# A minibinder against the loops and strands of a teleost cystatin

The binder covered a surface of loops, adjoining strands and a small helical patch on a cystatin domain-containing protein from Teleostei. All structures and all gains or losses in binding were computed, and none was checked by experiment.

Target sequence: MGLKTLLLVPLLTVLEGGLADGHHPGRSMPGSPYNISQDDSGLQQVVLDAAYRYNNQSNDAFLFRASAIHRAQRQIVKGVRYIVDFDISRTVCRKRDNSNLSNCDFQPVGRLHQTFQCHIELWTIPWLNETVTQVFLCKP

Starting binder: MEEKKEKLLDTIEELMKKGQKLISEKKNINETEKIMYNLAPLYVKIERDDYDVEEFAKILKEAFKEIEELKKQ

This is the structural model for those sequences.
């Protein structure tokens, strides 16, 4: 049954034909993750928020922020899911100064330079203003 | 009631599959994502019986036209 037939006939006269495939509990919207650009604004916000969360849990004197994105995927289902592999690196901004993280320069090569590899999977429902972090791990 | 609901859900699922195929072919990714993004909240509303059959059918008909046009490009 083609999409054209489904839109034109069944939506207006569906009761007549019994076209319904049976209801299945747990019926779900199809979707597979696909790669997205590093410049994607939604991705940049996800990584920025991840950095804020990392810093809230960290005892480091300096703020960390994303320094590289290695792989980023988005999945459109009943909401928007992100799957991101990225690096987070120490900046020159001190945690107590509450600086705008996006403006913080990275530490130069040397003793204070530090990078961790992070993986985050989160699900956001923009029209409900809800976000659920499913996985967030960083390796020292 | 249930038959109309199932048809609306079937239609959205089909449109999502077509959109995913366009994305996999790297065709009109931004435009395709916009369509798919707008379909997601409709799916949730239909699941919750929070929908008007005629209104949603019109929205899905336009989404179908948009997807078919993107396929031609």
């Amino acid at each position: 049954m083609g999409l054209k037939t489904l839109l034109l006939v069944p939506l207006l006269t569906v009761l007549e034909g019994g076209l319904a495939d049976g209801h299945h509990p747990g019926r779900s919207m199809p979707g597979s993750p696909y790669n997205i650009s590093q410049d994607d604004s939604g991705l940049q916000q996800v990584v920025l928020d991840a950095a804020y969360r990392y810093n809230n849990q960290s005892n480091d004197a300096f703020l960390f922020r994303a320094s590289a994105i290695h792989r980023a995927q988005r999945q459109i289902v009943k909401g928007v899911r992100y799957i991101v592999d990225f690096d987070i690196s120490r900046t020159v901004c001190r945690k107590r100064d509450n600086s705008n993280l996006s403006n913080c320069d990275f530490q130069p090569v040397g003793r204070l330079h530090q990078t961790f590899q992070c993986h985050i999977e989160l699900w956001t429902i923009p029209w409900l203003n809800e976000t659920v972090t499913q996985v967030f791990l960083c390796k020292p | 009631m249930e038959e109309k609901k199932e048809k609306l859900l079937d239609t959205i699922e089909e449109l999502m599959k077509k959109g995913q195929k366009l994305i996999s072919e790297k065709k009109n990714i931004n435009e395709t994502e916009k369509i798919m993004y707008n379909l997601a909240p409709l799916y949730v509303k239909i699941e919750r019986d929070d929908y008007d059959v005629e209104e949603f059918a019109k929205i899905l008909k336009e989404a179908f036209k948009e997807i078919e046009e993107l396929k031609k490009q």

The 73-residue binder initially engaged this surface with two of its three helices. Helix 1 followed the target loop from Arg27 to Ser32, surrounding Arg27 with acidic side chains. Helix 2 lay across the target's Met29, Ile76, Val80 and Trp127, between salt bridges to Arg74 and Lys78. Each step made two swaps in the incumbent, the best binder up to that point.

## The Trp127 patch and the Arg27 loop

The first step combined p.Glu3Gln and p.Ala40Glu. Binder Glu3 had no lasting target contact, whereas Ala40 nestled against the target's Met29 and Trp127. The pair was predicted to destabilize the complex and was discarded. No reliable pose emerged, but a larger, charged side chain plausibly suited that hydrophobic site poorly.

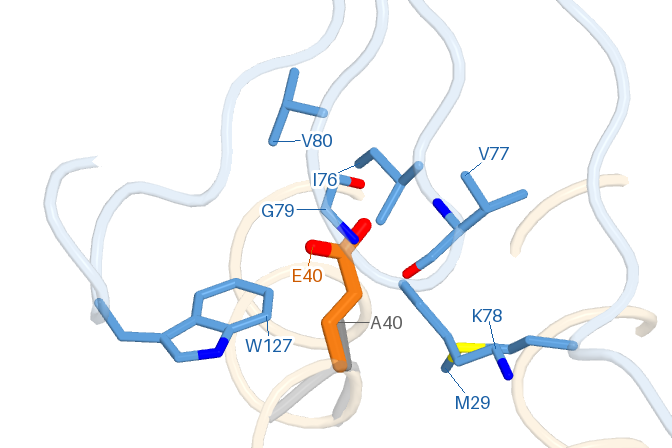
The p.Ala40Glu swap near target Met29, Lys78 and Trp127, with the old side chain gray, the new one orange and target residues blue. These views use one predicted model apiece and draw its polar contacts as dashes; the text follows the consensus of the predictions, so the two can differ.

Next came p.Leu9Phe and p.Ser24Asp in helix 1, where Leu9 rested on target Arg27 and Ser24 had no regular partner. Predicted to stabilize the complex, the variant became the incumbent. Phe9 touched both Arg27 and His24 of the target, while Asp24 remained unengaged. The broad ring may have covered the loop better, although its effect was not isolated.

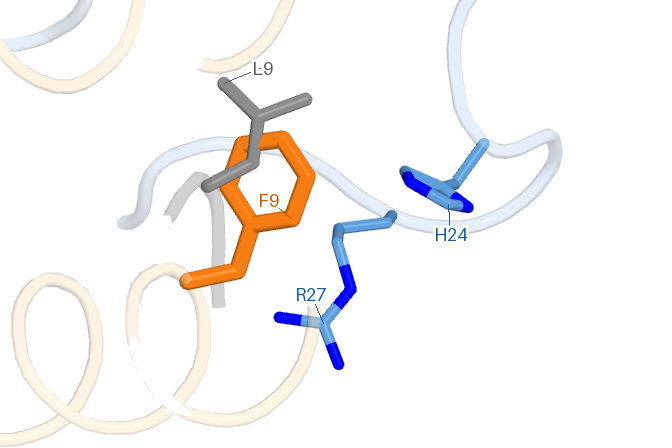
The p.Leu9Phe swap beside target His24 and Arg27.

In helix 2, p.Tyr37Ile replaced a ring touching the target's Val80, Pro126 and Trp127, and p.Pro41Tyr replaced another neighbor of Trp127. This step was predicted to stabilize the complex and was carried forward. In a shifted pose, Ile37 met target Ile76 and Val80, while Tyr41 and now Val44 lay against Trp127. Better hydrophobic fit and the removal of a helix-distorting proline could both have contributed.

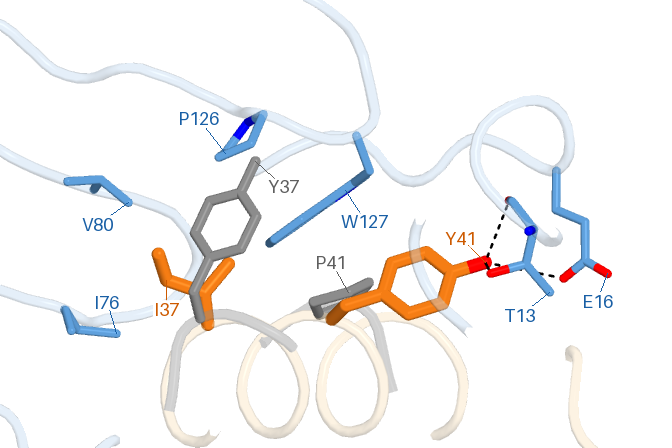
The p.Tyr37Ile and p.Pro41Tyr swaps with target Ile76, Val80, Pro126 and Trp127.

The fourth step paired p.Lys34Glu, at a position without steady contact, with p.Val44Ile, where valine touched target Lys78 and Trp127. The prediction was a destabilized complex, so the incumbent stayed. Ile44 kept both partners, but the binder moved: Glu34 formed a salt bridge with target Lys4, Asn38 reached target Leu7, and Ile37 reached Trp127. These added contacts did not explain the decline.

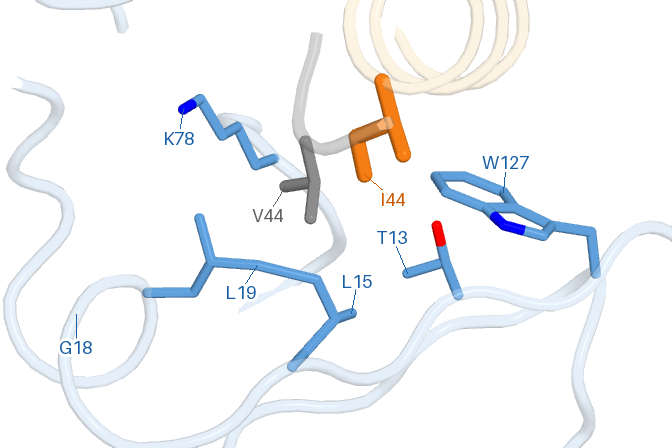
The p.Val44Ile swap near target Lys78 and Trp127.

## Helix 1 along the target loop, and the periphery

Binder Glu13 formed a salt bridge with target Arg27 and, like Lys17, leaned on target Pro30. Their replacement through p.Glu13Gln and p.Lys17Ser was predicted to destabilize the complex and was not retained. Gln13 hydrogen-bonded to the target's Arg27 and Ser28 backbone, while Ser17 only grazed Pro30. Neutral hydrogen bonds apparently did not make up for a lost charge pair and a shortened side chain.

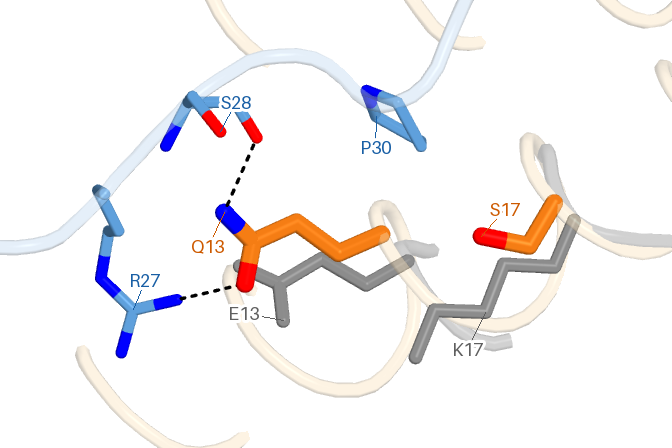
The p.Glu13Gln and p.Lys17Ser swaps alongside target Arg27, Ser28 and Pro30.

With p.Phe9Leu, the ring lying on target Arg27 reverted to leucine, while p.Glu66Pro altered a helix 3 residue outside the interface. Together they were predicted to destabilize the complex greatly, and both were dropped. Leu9 still touched Arg27, but the pose changed, bringing helix 1 against target Pro10, Val14 and Leu15. Binder Met16 and Glu47 lost their packing against target Pro30 and Lys78, respectively. Proline may have disturbed the supporting helix, so the reversion could not be blamed alone.

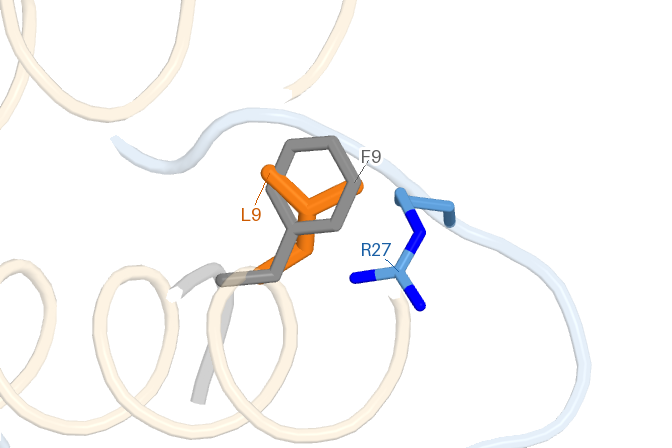
The p.Phe9Leu swap next to target Arg27.

The seventh step made p.Met1Asp at the binder's amino terminus and p.Thr32Val in helix 2. Neither old residue consistently touched the target. The swaps were predicted to stabilize the complex and entered the incumbent. Neither new residue engaged the target, but the pose adjusted and binder Ala40 gained contact with target Lys78. Any benefit was probably indirect, perhaps through helix packing or a favorable negative charge at the start of helix 1.

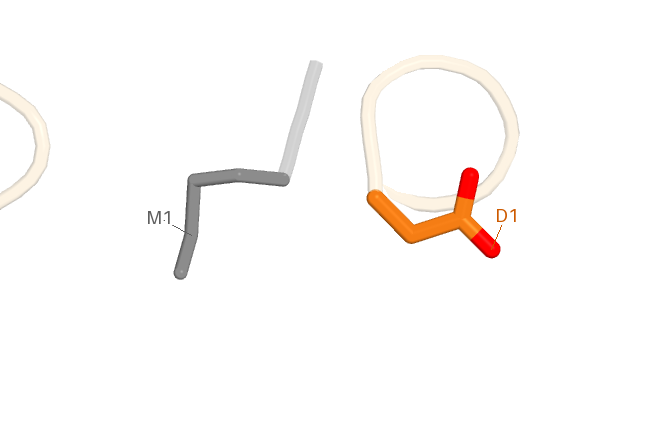
The p.Met1Asp swap, with no target residue near enough to be drawn.

Two acidic side chains were then lengthened by p.Asp10Glu and p.Asp50Glu. Asp10 had formed a salt bridge with target Arg27, while Asp50 sat in a binder loop without a target partner. The complex was predicted to be stabilized, and this variant took over as incumbent. Glu10 scarcely reached Arg27, Glu50 stayed unengaged, and Phe9 lost target His24. However, binder Tyr43 gained hydrogen bonds to target Arg27 and the Ser28 backbone, and Glu47 gained one to the Arg27 backbone. Releasing one salt bridge may have let the loop settle against helix 2.

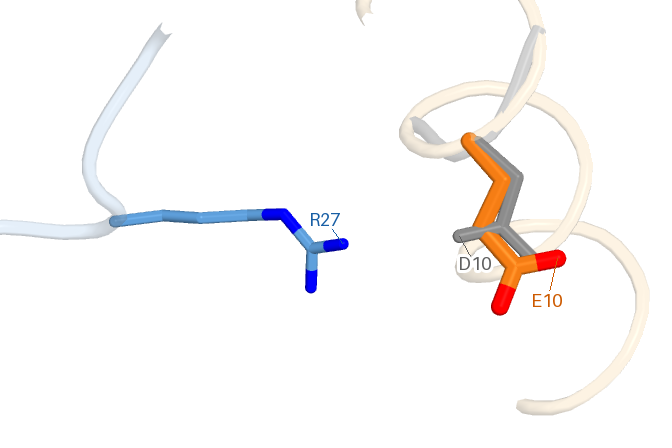
The p.Asp10Glu swap beside target Arg27.

## Charged and aromatic contacts at Arg27, Lys78 and Trp127

The ninth step introduced p.Tyr41Asp and p.Glu47Asn. Tyr41 had rested against target Trp127, and Glu47 had linked the target's Lys78 and Arg27 backbone. A large destabilization of the complex was predicted, and the incumbent stood. The variant could not be placed with confidence; losing an aromatic contact, a salt bridge or both was the likely cost.

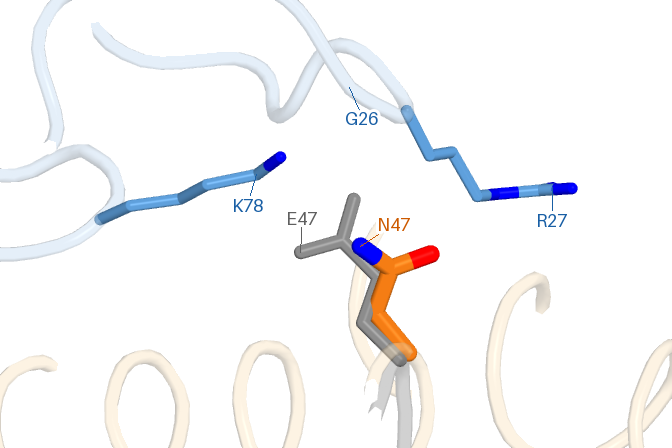
The p.Glu47Asn swap near target Gly26, Arg27 and Lys78.

Tyrosines arrived through p.Glu6Tyr and p.Leu39Tyr, replacing a salt-bridge partner of target Arg27 and a residue that only brushed target Met29. They were predicted to destabilize the complex and were set aside. Each ring made only marginal contact with its predecessor's partner. Binder Ile37 gained target Trp127, but Tyr43 and Glu47 lost their hydrogen bonds to the loop, suggesting that added bulk was a poor exchange for this polar network.

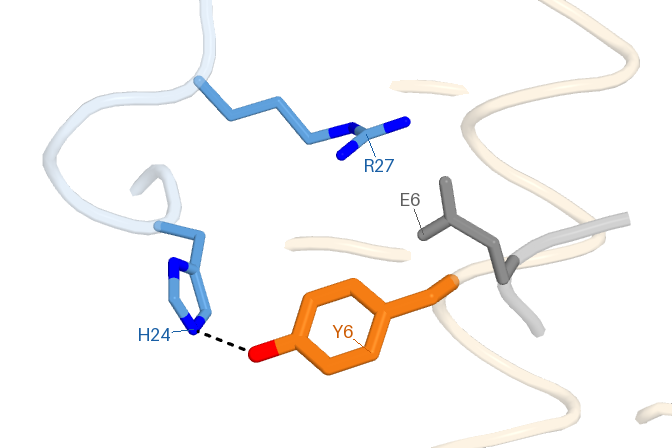
The p.Glu6Tyr swap with target His24 and Arg27.

The following step made p.Ile37Tyr, where isoleucine touched target Ile76 and Val80, and p.Tyr41Glu, opposite target Trp127. This combination was predicted to destabilize the complex markedly and was not kept. Both positions retained their partners, yet the pose moved and binder Tyr43 and Glu47 lost their hydrogen bonds to the loop backbone. An acid probably complemented the indole of Trp127 poorly, consistent with the aspartate tried earlier, though neither was tested alone.

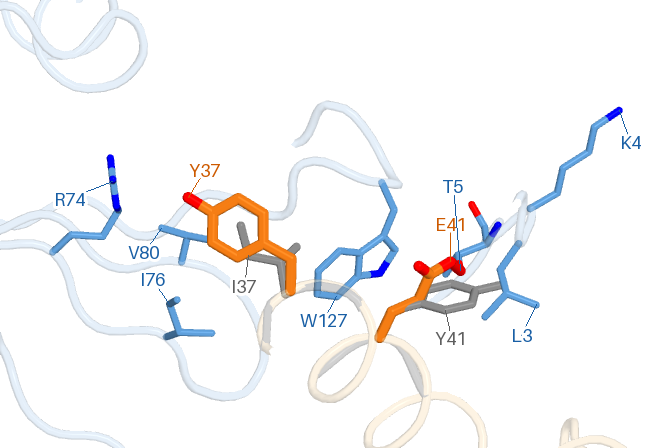
The p.Ile37Tyr and p.Tyr41Glu swaps near target Ile76, Val80 and Trp127.

In helix 1, p.Glu13Lys reversed the charge of a residue touching target Arg27 and Pro30, and p.Ile23Leu reshaped one resting on target Tyr34. The result was predicted to destabilize the complex, leaving the incumbent in place. Contacts with Pro30 and Tyr34 survived, but the salt bridge did not. As the binder shifted, Tyr43 traded its hydrogen bonds for one to the Arg27 backbone, and Glu47 lost its own. Together with the earlier glutamine, this suggested a preference for negative charge at position 13.

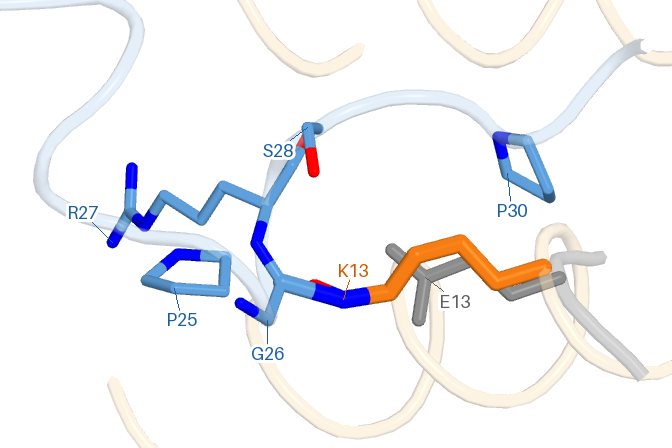
The p.Glu13Lys swap beside target Arg27, Ser28 and Pro30.

Another charge reversal, p.Glu47Arg, accompanied p.Gln73Glu. Glu47 had engaged target Lys78 and the Arg27 backbone, whereas the binder's terminal Gln73 had no steady partner. The swaps were predicted to destabilize the complex severely and were rejected. No dependable pose was obtained, but repulsion between the new arginine and those basic target residues was a reasonable explanation.

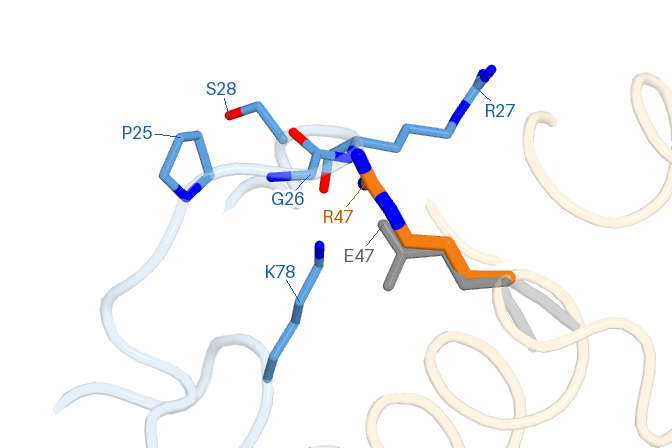
The p.Glu47Arg swap near target Arg27 and Lys78.

## The surface around Met29 and its margins

The fourteenth step joined p.Ala40Arg to p.Tyr41Phe. Ala40 sat among the target's Met29, Lys78 and Trp127, with Tyr41 also against Trp127. Strong destabilization of the complex was predicted, and neither swap was adopted. The binding geometry was uncertain. Because phenylalanine preserved the ring, the likelier cause was a long, positive arginine crowded into a small site beside Lys78.

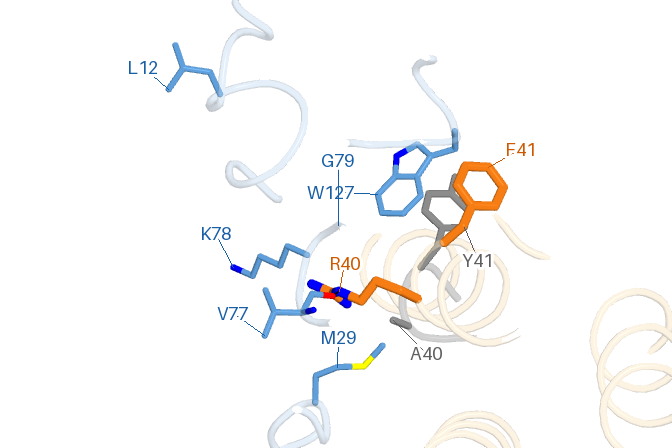
The p.Ala40Arg and p.Tyr41Phe swaps with target Met29, Lys78 and Trp127.

The swaps p.Arg48Leu, in helix 2, and p.Gln73Val, at the terminus, replaced residues lacking persistent target contacts. Predicted stability of the complex was essentially unchanged, and the incumbent was retained. Neither hydrophobic replacement found a partner, presumably because both lay outside the interface.

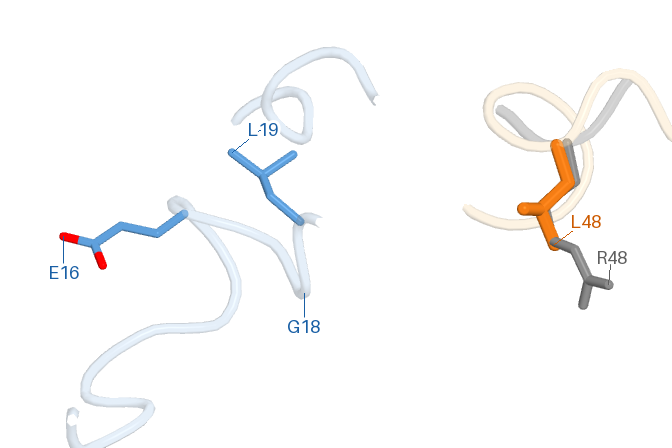
The p.Arg48Leu swap with target Glu16, Gly18 and Leu19.

Helix 2 next received p.Ile35Ser and p.Tyr43Asp. Ile35 had no regular target contact, but Tyr43 lay against target Arg27, Met29 and Lys78 and hydrogen-bonded to the loop. The pair was predicted to destabilize the complex greatly and was discarded. Asp43 formed a salt bridge with Arg27 and still touched Met29, and helix 1 gained contacts with target Pro30 and Gly31. However, binder Glu6 and Glu47 lost their bonds to Arg27, and Ala40 left Met29. The new charge pair apparently could not replace the ring, although Ser35 may also have weakened the binder's fold.

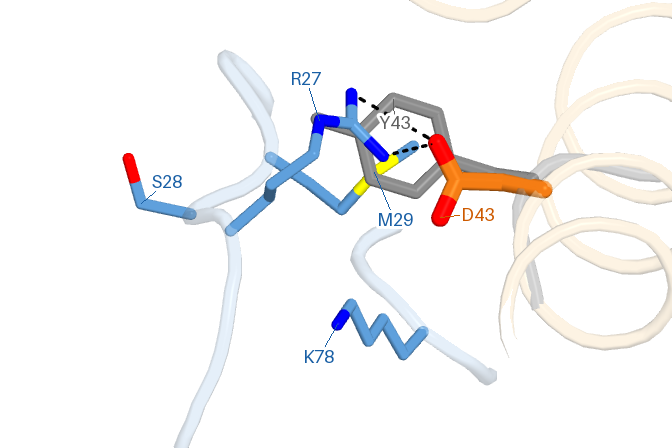
The p.Tyr43Asp swap among target Arg27, Ser28, Met29 and Lys78.

In the seventeenth step, p.Met16Arg replaced a side chain spanning target Met29 and Ile76, and p.Ile23Ser shortened one lying on target Tyr34. The complex was predicted to be sharply destabilized, so the incumbent remained. Without a trustworthy pose, the cause could only be inferred: both swaps put polar groups where hydrophobic side chains had covered the target.

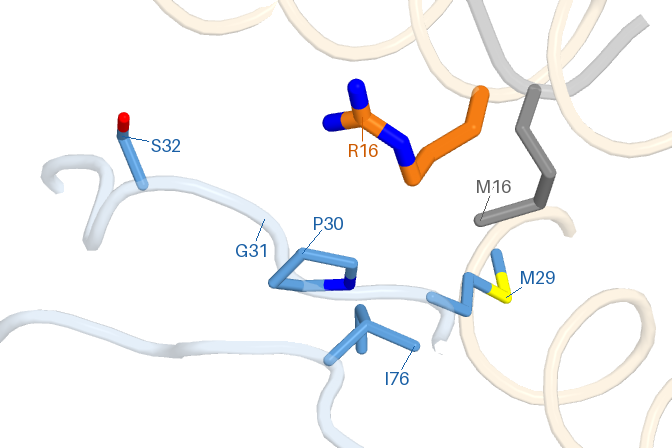
The p.Met16Arg swap near target Met29, Pro30 and Ile76.

## The interface as a whole

The best design arose at the eighth step and carried p.Met1Asp, p.Leu9Phe, p.Asp10Glu, p.Ser24Asp, p.Thr32Val, p.Tyr37Ile, p.Pro41Tyr and p.Asp50Glu. Its interface was modelled confidently, and its complex was predicted to be far more stable than the starting one.

Final binder: DEEKKEKLFETIEELMKKGQKLIDEKKNINEVEKIMINLAYLYVKIERDEYDVEEFAKILKEAFKEIEELKKQ

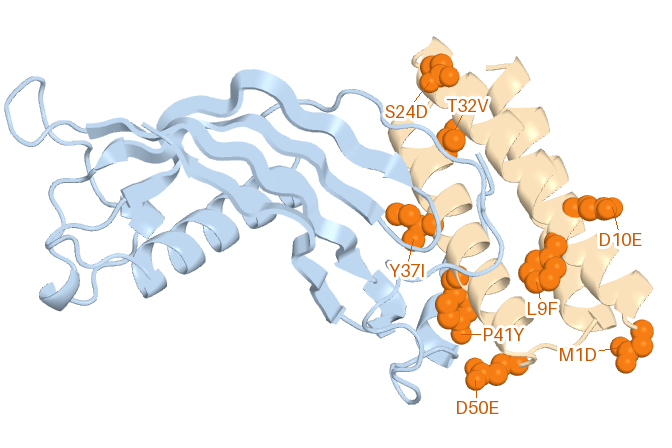
The final complex, with the target pale blue, the binder pale orange and side chains differing from the start as orange spheres.

Although paired swaps left individual contributions uncertain, the predictions favored a hydrophobic center: binder Met16, Met36 and Ile37 over the target's Met29, Ile76 and Val80, a small Ala40, and an aromatic Tyr41 with Val44 against target Trp127. Around target Arg27 and Lys78, they favored acids at binder positions 6, 13 and 47, a ring at 9, and a tyrosine at 43 able both to pack and to hydrogen-bond. At the other edge, binder Ile23 and the untested Gln20 and Glu33 covered target Ser32, Tyr34 and Arg74. The predictions argued against charged residues at binder positions 16, 40, 41 and 43, neutral or positive ones at 13 and 47, and probably proline within a helix.